Q: A tyrosine on one of the target's helices, next to a strand of the same protein, marks this site. The target is a 4'-phosphopantetheinyl transferase superfamily protein from Flavobacteriaceae, possibly just one domain of it.

Target sequence: MIGNDIVDLNYAAKHSPYSNSKRYQRFLDKVFTKKEQLLIFNAEDKHQMVWLLWSMKEAAYKVNVQQFGKQFYNPKRIDCKLLNDKKGQVIIDENLYFTESIITDDFSHSIATLEGETDFKSEWFKVEKLDYKTQSKMLKYSFLKLISETKGFNIQTLSIKKTEVGIPKLFNESKKLCIDFSLSHCGEFSGFVF

Starting nanobody: QVQLVESGGGSVQAGGSLRLSCAASGRTSSIYAMAWFRQAPGKERENVAVIFGGGDITYYAESVKGRFTISRDNAKNTVYLQMNSLKPEDTAVYYCAAKTRVSGDIVDYRNYDYWGQGTQVTVSS

Predicted complex (target, then binder):
Amino acid sequence: MIGNDIVDLNYAAKHSPYSNSKRYQRFLDKVFTKKEQLLIFNAEDKHQMVWLLWSMKEAAYKVNVQQFGKQFYNPKRIDCKLLNDKKGQVIIDENLYFTESIITDDFSHSIATLEGETDFKSEWFKVEKLDYKTQSKMLKYSFLKLISETKGFNIQTLSIKKTEVGIPKLFNESKKLCIDFSLSHCGEFSGFVF
Amino acid sequence: QVQLVESGGGSVQAGGSLRLSCAASGRTSSIYAMAWFRQAPGKERENVAVIFGGGDITYYAESVKGRFTISRDNAKNTVYLQMNSLKPEDTAVYYCAAKTRVSGDIVDYRNYDYWGQGTQVTVSS
């Protein structure tokens, strides 16, 4: 089981309530625990810290949904701990998840797994000013292109279908493959892992 | 391992049309995306359009959107750039490029592995 979340930091900056301190504090109170808010306030780059923690929560949430087959919306149930600038842990109730993150000036990309497993392949790419549907198609194509080359499939016979709870599954013709993967896009950035 | 050959450049008056072609040969199955770039004198090479997969996923620079169309003939391994309503500022050397890696910014010429020799397009007023 594997999850990811990518955040376009420039897109997030434009759509965040930084200019209204009261709205900003309500956002922090709604999404982050008190411990997480201390991490944000103590960070050199508070904007990066907000979206690093957010991407960790979203990546781990995807793994949790894969495990239990149920969605929920309560970001404060998802408790992040940073081990260093690249690695973290996330707790959802009594379940522990491990994260690895890449943070740049332009994006944050977090990967979550059930074990501290590092044997995965992740990629990101950037495309300006695409509509949402076209970006989603491009993300799927890019994932299918790389996985077909890596695992020896014919890309023309691969497809992605979602479960009722939105979990993507990979098929070769009519046959479901036992391959864990996750897809995410935000603003101009797209990312995937498998 | 991939060779790209452009054709179809030339001179045209403003408001006119041209169609560029880029024939790909060699290990074309490794191609992730094909693109057109252009370079005017004294300027950096800039993206014009990108095409992915079988041709159903396309991207256009804002300066050409609505005027230019990128398309693909998979049987011939050929990508086309239909350029309509040409303006003097479209004058440049046009390059076909191929990208084999998924990662990076698709409009950044430094992420493209294979290049044609270029074809001149001149739009007179």

How should I read the answers?

A: Every structure and binding verdict here comes from computation, not experiment. Numbering runs sequentially along each chain, not by an antibody scheme. Each swap is in the binder, and each variant is built on and compared with the best design so far.

Q: In CDR1, Y32 packs against and hydrogen-bonds to target Y141 and S142. In CDR2, F52 rests on target M138 and Y141. Does binding survive Y32->R + F52->Y intact?

A: No, it is predicted to weaken sharply. Y52 keeps the same partners, while R32 trades its own for target K145 and a salt bridge to E149. Binder I57 also leaves Y141. The new charge pair apparently cannot offset the losses, though neither swap is isolated.

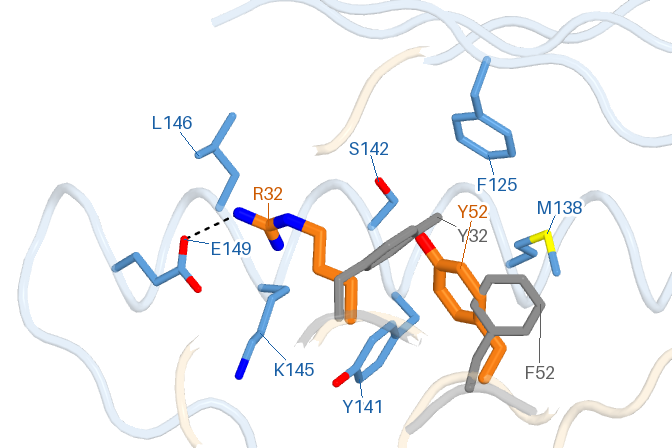
Y32->R + F52->Y near target M138, Y141, K145 and E149, with old side chains gray, new ones orange and target residues blue. These views use one predicted model apiece and draw its polar contacts as dashes; the text follows the consensus of the predictions, so the two can differ.

Q: S103 in CDR3 only grazes target E123 and W124. Would Y32->S + S103->N be preferred over the starting design?

A: Yes, it is predicted to bind better and becomes the best design so far. S32 keeps the backbone hydrogen bond to target Y141 and meets K145, while N103 stays peripheral. Binder V102 leaves target F192 for F125 and Y141, adding a backbone hydrogen bond to S142. Removing the ring may make room for it, but the swaps share the credit.

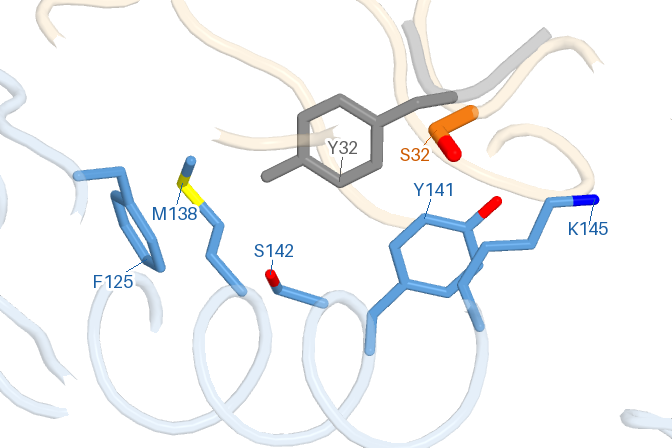
Y32->S beside target F125, Y141, S142 and K145.

Q: S30 in CDR1 skims target K145 and E149. Before I order S30->H, does it hurt binding?

A: Yes, predicted binding suffers badly. H30 adds no firm contact, binder S32 loses its bond to target Y141, and V102 slips off F125 and Y141. The larger side chain may disturb how the loops sit together.

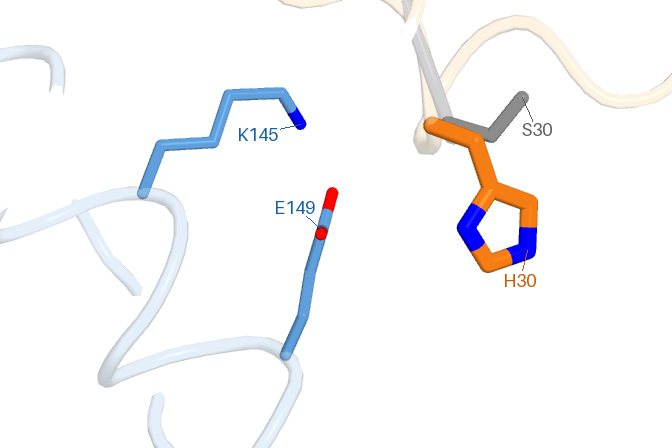
S30->H beside target K145 and E149.

Q: S32 contacts target Y141 and K145. I106 in CDR3 lies against target F125 and V127, pairing backbones with K126. Does S32->D + I106->R weaken binding?

A: Yes, severely in the prediction, which yields no reliable pose. Putting charges against largely hydrophobic surfaces is a plausible cause, but either swap could be responsible.

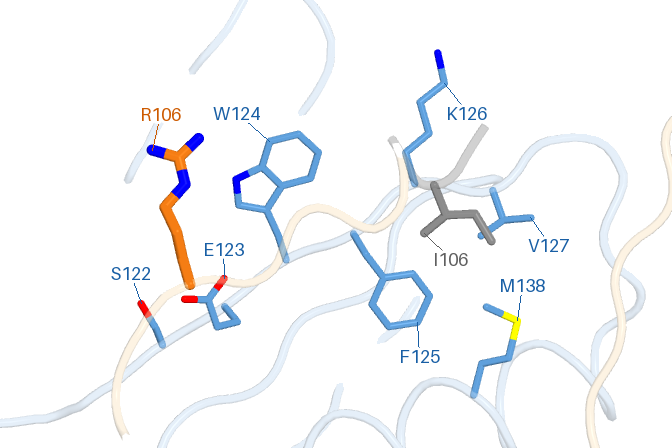
I106->R, overlaid on the earlier design's pose, near target F125, K126, V127 and M138.

Q: I31 in CDR1 just brushes target Y141 and K145. Does I31->L make this a better binder?

A: Yes, by prediction, and it is carried forward. L31 is equally marginal, and binder S32 stops packing on target K145, so the contacts do not explain the gain. Leucine may suit the loop's shape better.

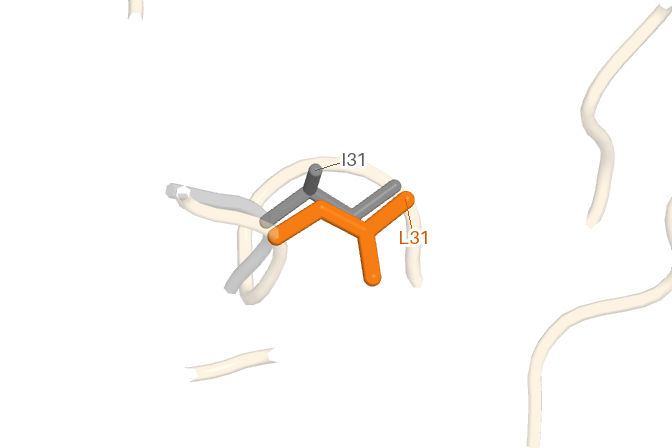
I31->L, with no target residue close enough to draw.

Q: L31 has only that light contact with target Y141 and K145. Does binding survive L31->V intact?

A: No, a large drop is predicted, with no visible change in contacts. Valine, like isoleucine, branches right beside the backbone, which this loop may tolerate poorly.

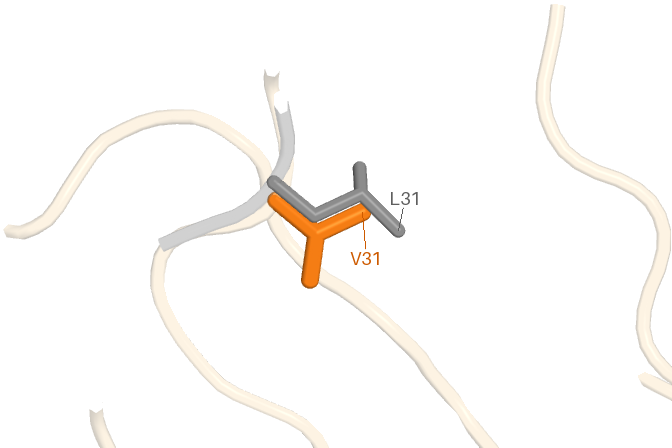
L31->V, with no target residue near enough to show.

Q: I106 still sits on target F125 and V127 and bonds to the K126 backbone. Would I106->F be preferred over the best design so far?

A: No, the reference is predicted to bind far better. F106 keeps those contacts and reaches target M138, but binder V102 loses F125 and Y141, and binder R101 loses its salt bridge to target E123. The ring probably crowds CDR3 out of position.

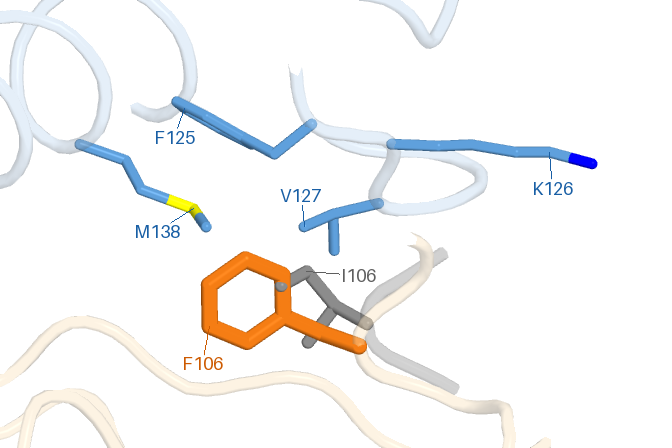
I106->F among target F125, K126, V127 and M138.

Q: S29 in CDR1 makes a backbone hydrogen bond to target K145. If I order S29->E, does binding suffer?

A: No, it is predicted to be essentially neutral, and is not adopted here. E29 keeps the bond, presumably because a backbone contact depends little on the side chain. No salt bridge to the lysine appears.

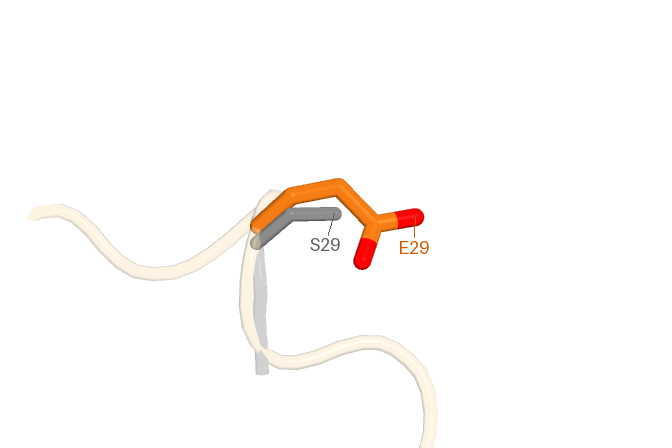
S29->E, with no target residue within drawing range.

Q: G53 in CDR2 lies at the fringe of target Y141. Does G53->L weaken binding?

A: Yes, in the model it does. L53 gains no real packing. Binder Y59 reaches target E128 and S32 regains K145, but I106 loses F125. The loop may need glycine's compactness or flexibility.

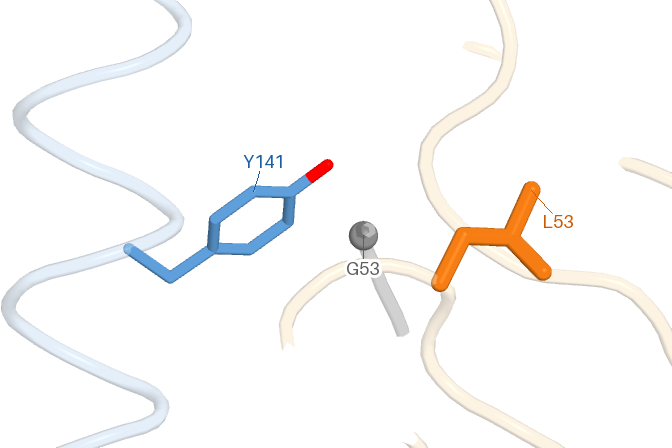
G53->L beside target Y141.

Q: Y59 in CDR2 packs against target V127, and R101 in CDR3 forms a salt bridge with target E123. Does Y59->F + R101->S give a better binder?

A: No, a much worse one is predicted. F59 retains V127, but S101 has no lasting contact. Binder V102 loses target Y141 and its bond to S142, and binder D105 loses its salt bridge to K126. The arginine may anchor CDR3, though it does not change alone.

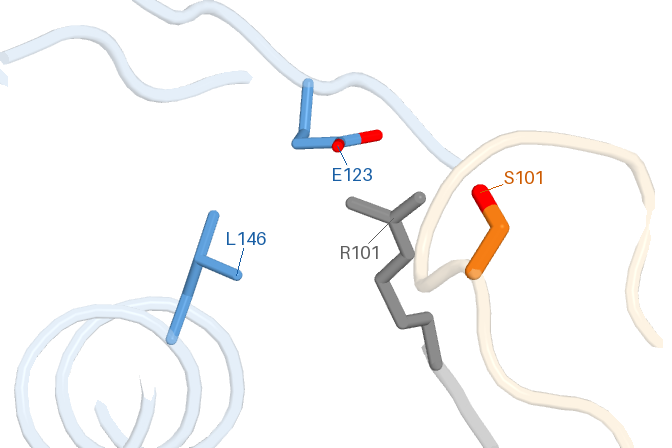
R101->S near target E123 and L146.

Q: S30 lightly meets target E149, and L31 grazes Y141 and K145. Does binding survive S30->Y + L31->E intact?

A: No, predicted binding falls steeply. Neither new residue makes a firm contact. Binder S29 loses its bond to target K145, V102 leaves Y141, and I106 leaves F125. Reshaping CDR1 seems to unsettle CDR3 too.

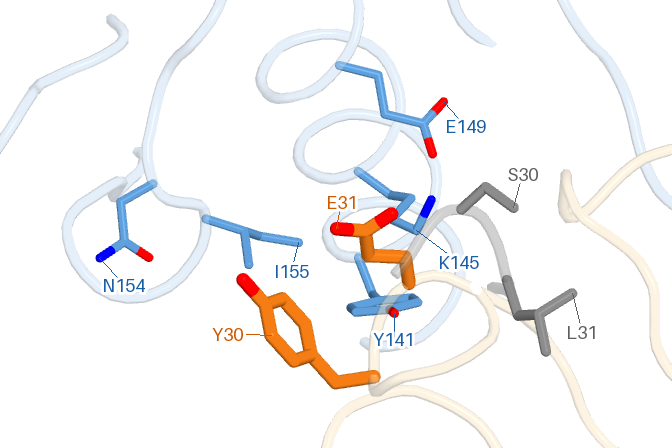
S30->Y + L31->E, with the designs superimposed, near target Y141, K145 and E149.

Q: S32 now only skims target Y141 and K145, while R101 pairs with E123. Would S32->Y + R101->K be preferred over the best design so far?

A: No, the reference is predicted to bind better. Y32 recovers its original contacts, but binder V102 loses target F125, Y141 and S142, suggesting that the two compete for space. K101 makes no stable contact, so positive charge alone seems insufficient to hold E123.

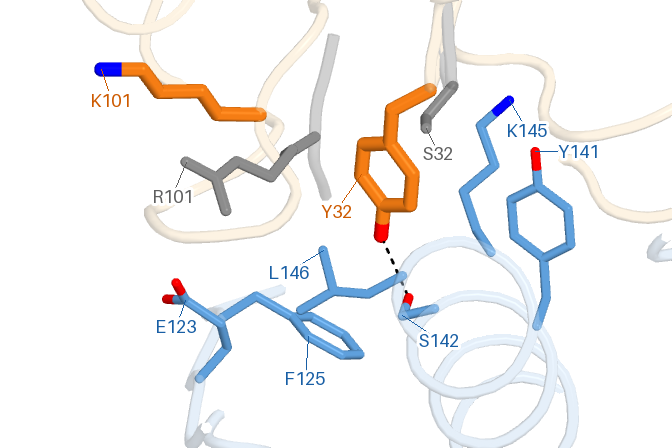
S32->Y + R101->K near target E123, Y141, S142 and L146.

Q: F52 rests on target M138. V102 nestles among target F125, Y141 and S142, with a backbone bond to the serine. Should I expect F52->G + V102->I to hurt?

A: Yes, predicted binding suffers greatly, and no dependable pose emerges. Glycine removes a hydrophobic ring and isoleucine may overfill a snug space, but their effects cannot be separated.

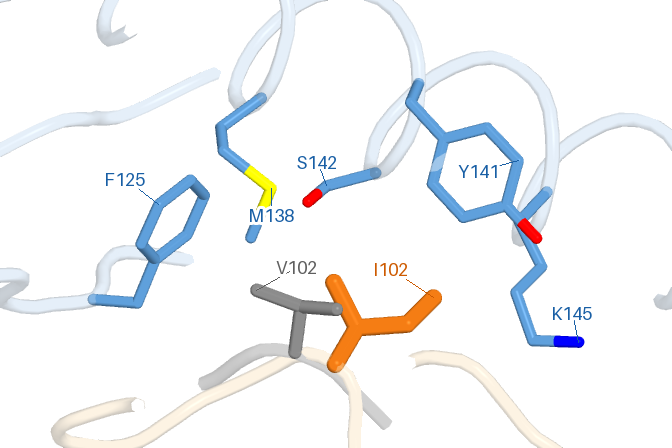
V102->I among target F125, M138, Y141 and S142.

Q: L31 sits at the edge of target Y141 and K145. G104 in CDR3 pairs its backbone with target W124 and K126. Does L31->T + G104->L weaken binding?

A: Yes, heavily in the prediction, and the pose is uncertain. A side chain at 104 could obstruct the close approach that backbone pairing requires. Threonine also branches like valine, so both swaps are suspect.

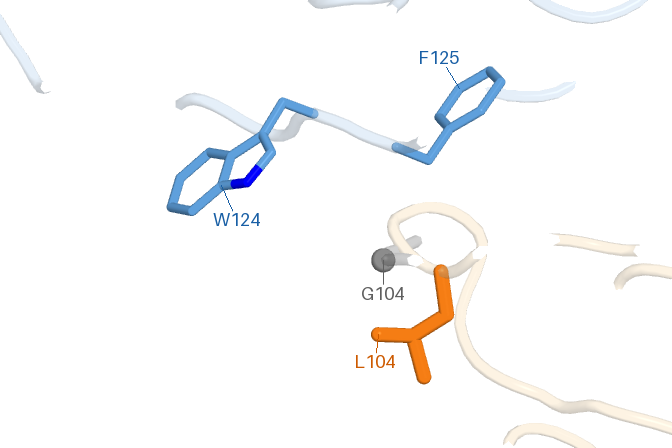
G104->L beside target W124 and F125.

Q: I57 in CDR2 packs against target K137 and M138, and G104 bonds to the W124 and K126 backbones. Does I57->D + G104->W make a better binder?

A: No, the prediction is far worse, and the nanobody docks differently. W104 settles among target residues including W54, E58, Y61 and Y73, while D57 brushes K70 and Q71. Bulk at the strand and charge at the hydrophobic patch may both disfavor the original site.

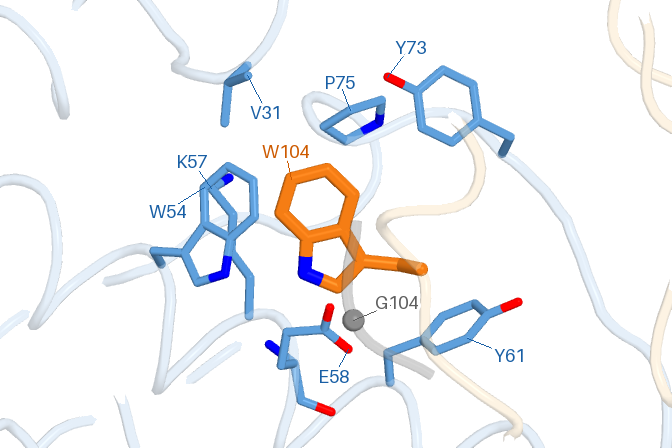
G104->W, with the old binder overlaid on the variant's pose, near target W54, E58, Y61 and Y73.

Q: S29 has its backbone bond to target K145, and V107 in CDR3 has no consistent target contact. Does binding survive S29->E + V107->N intact?

A: Yes, and it is predicted to improve, making this the best design so far. E29 keeps the K145 bond. N107 packs against target E128 and hydrogen-bonds to its backbone, extending the contact along the strand. Since S29->E alone is neutral, the asparagine's amide is the likely source of the gain.

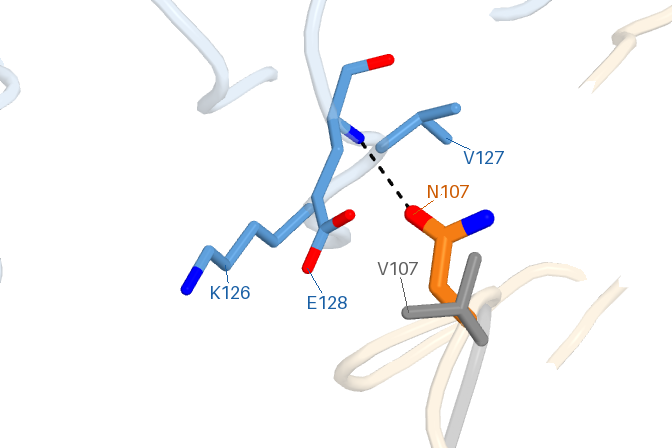
V107->N beside target K126, V127 and E128.

Q: S32 grazes target Y141 and K145, and G53 grazes Y141. Would S32->F + G53->M be preferred over the best design so far?

A: No, the reference is predicted to bind much better. F32 packs on target Y141, S142 and K145, while M53 stays marginal. Binder V102 loses F125 and Y141, again suggesting that a ring at 32 displaces it, although filling position 53 may contribute.

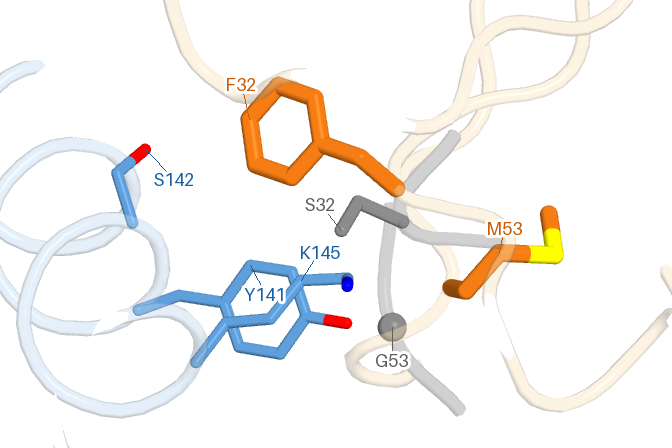
S32->F + G53->M near target Y141, S142 and K145.

Q: G53 remains at the rim of target Y141, and R101 both pairs with E123 and packs on L146. Before I order G53->F + R101->F, does it hurt binding?

A: Yes, a large loss is predicted. F101 keeps target L146 but cannot form the salt bridge, and F53 adds no firm contact. Binder F52 and V102 both lose Y141. The missing charge and added bulk could each matter.

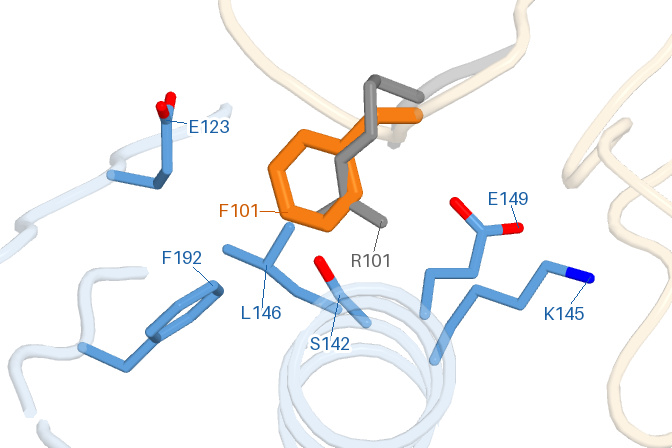
R101->F near target E123, S142, K145 and L146.

Q: Which design comes out best overall?

A: The one carrying S29->E + I31->L + Y32->S + S103->N + V107->N. It is predicted to bind far better than the start, with a confidently modelled interface.

Final sequence: QVQLVESGGGSVQAGGSLRLSCAASGRTESLSAMAWFRQAPGKERENVAVIFGGGDITYYAESVKGRFTISRDNAKNTVYLQMNSLKPEDTAVYYCAAKTRVNGDINDYRNYDYWGQGTQVTVSS

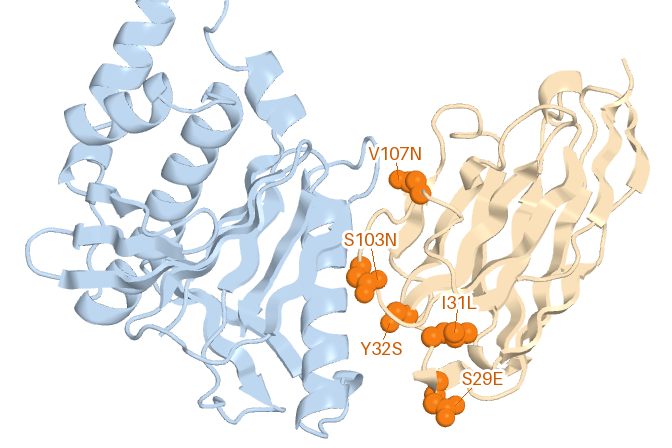
The whole final complex, with the target pale blue, the binder pale orange and side chains that differ from the start as orange spheres.

Q: What does this target want from a binder?

A: The predictions favor a CDR3 that lies along the target's strand. G104 pairs backbones with target W124 and K126, and I106 pairs with K126 while offering a moderate aliphatic side chain to F125 and V127. Binder R101 and D105 supply opposite charges to target E123 and K126, and N107 adds a polar contact at E128.

On the helix side, they favor compact V102 against target F125, Y141 and S142, with small S32 apparently leaving it room. Hydrophobic F52 and I57 cover target M138 and Y141, Y59 covers V127 through L130, and the binder's backbone at 29 holds K145. Leucine is preferred at binder position 31, for reasons the contacts leave unclear.

They disfavor added bulk at binder positions 30, 53 and 106. Rings at 32, side chains at 104, replacements for R101 and charges on the hydrophobic patch also look best avoided, though that evidence comes from paired swaps. Extra contacts repeatedly fail to pay off when V102 loses its place against target Y141.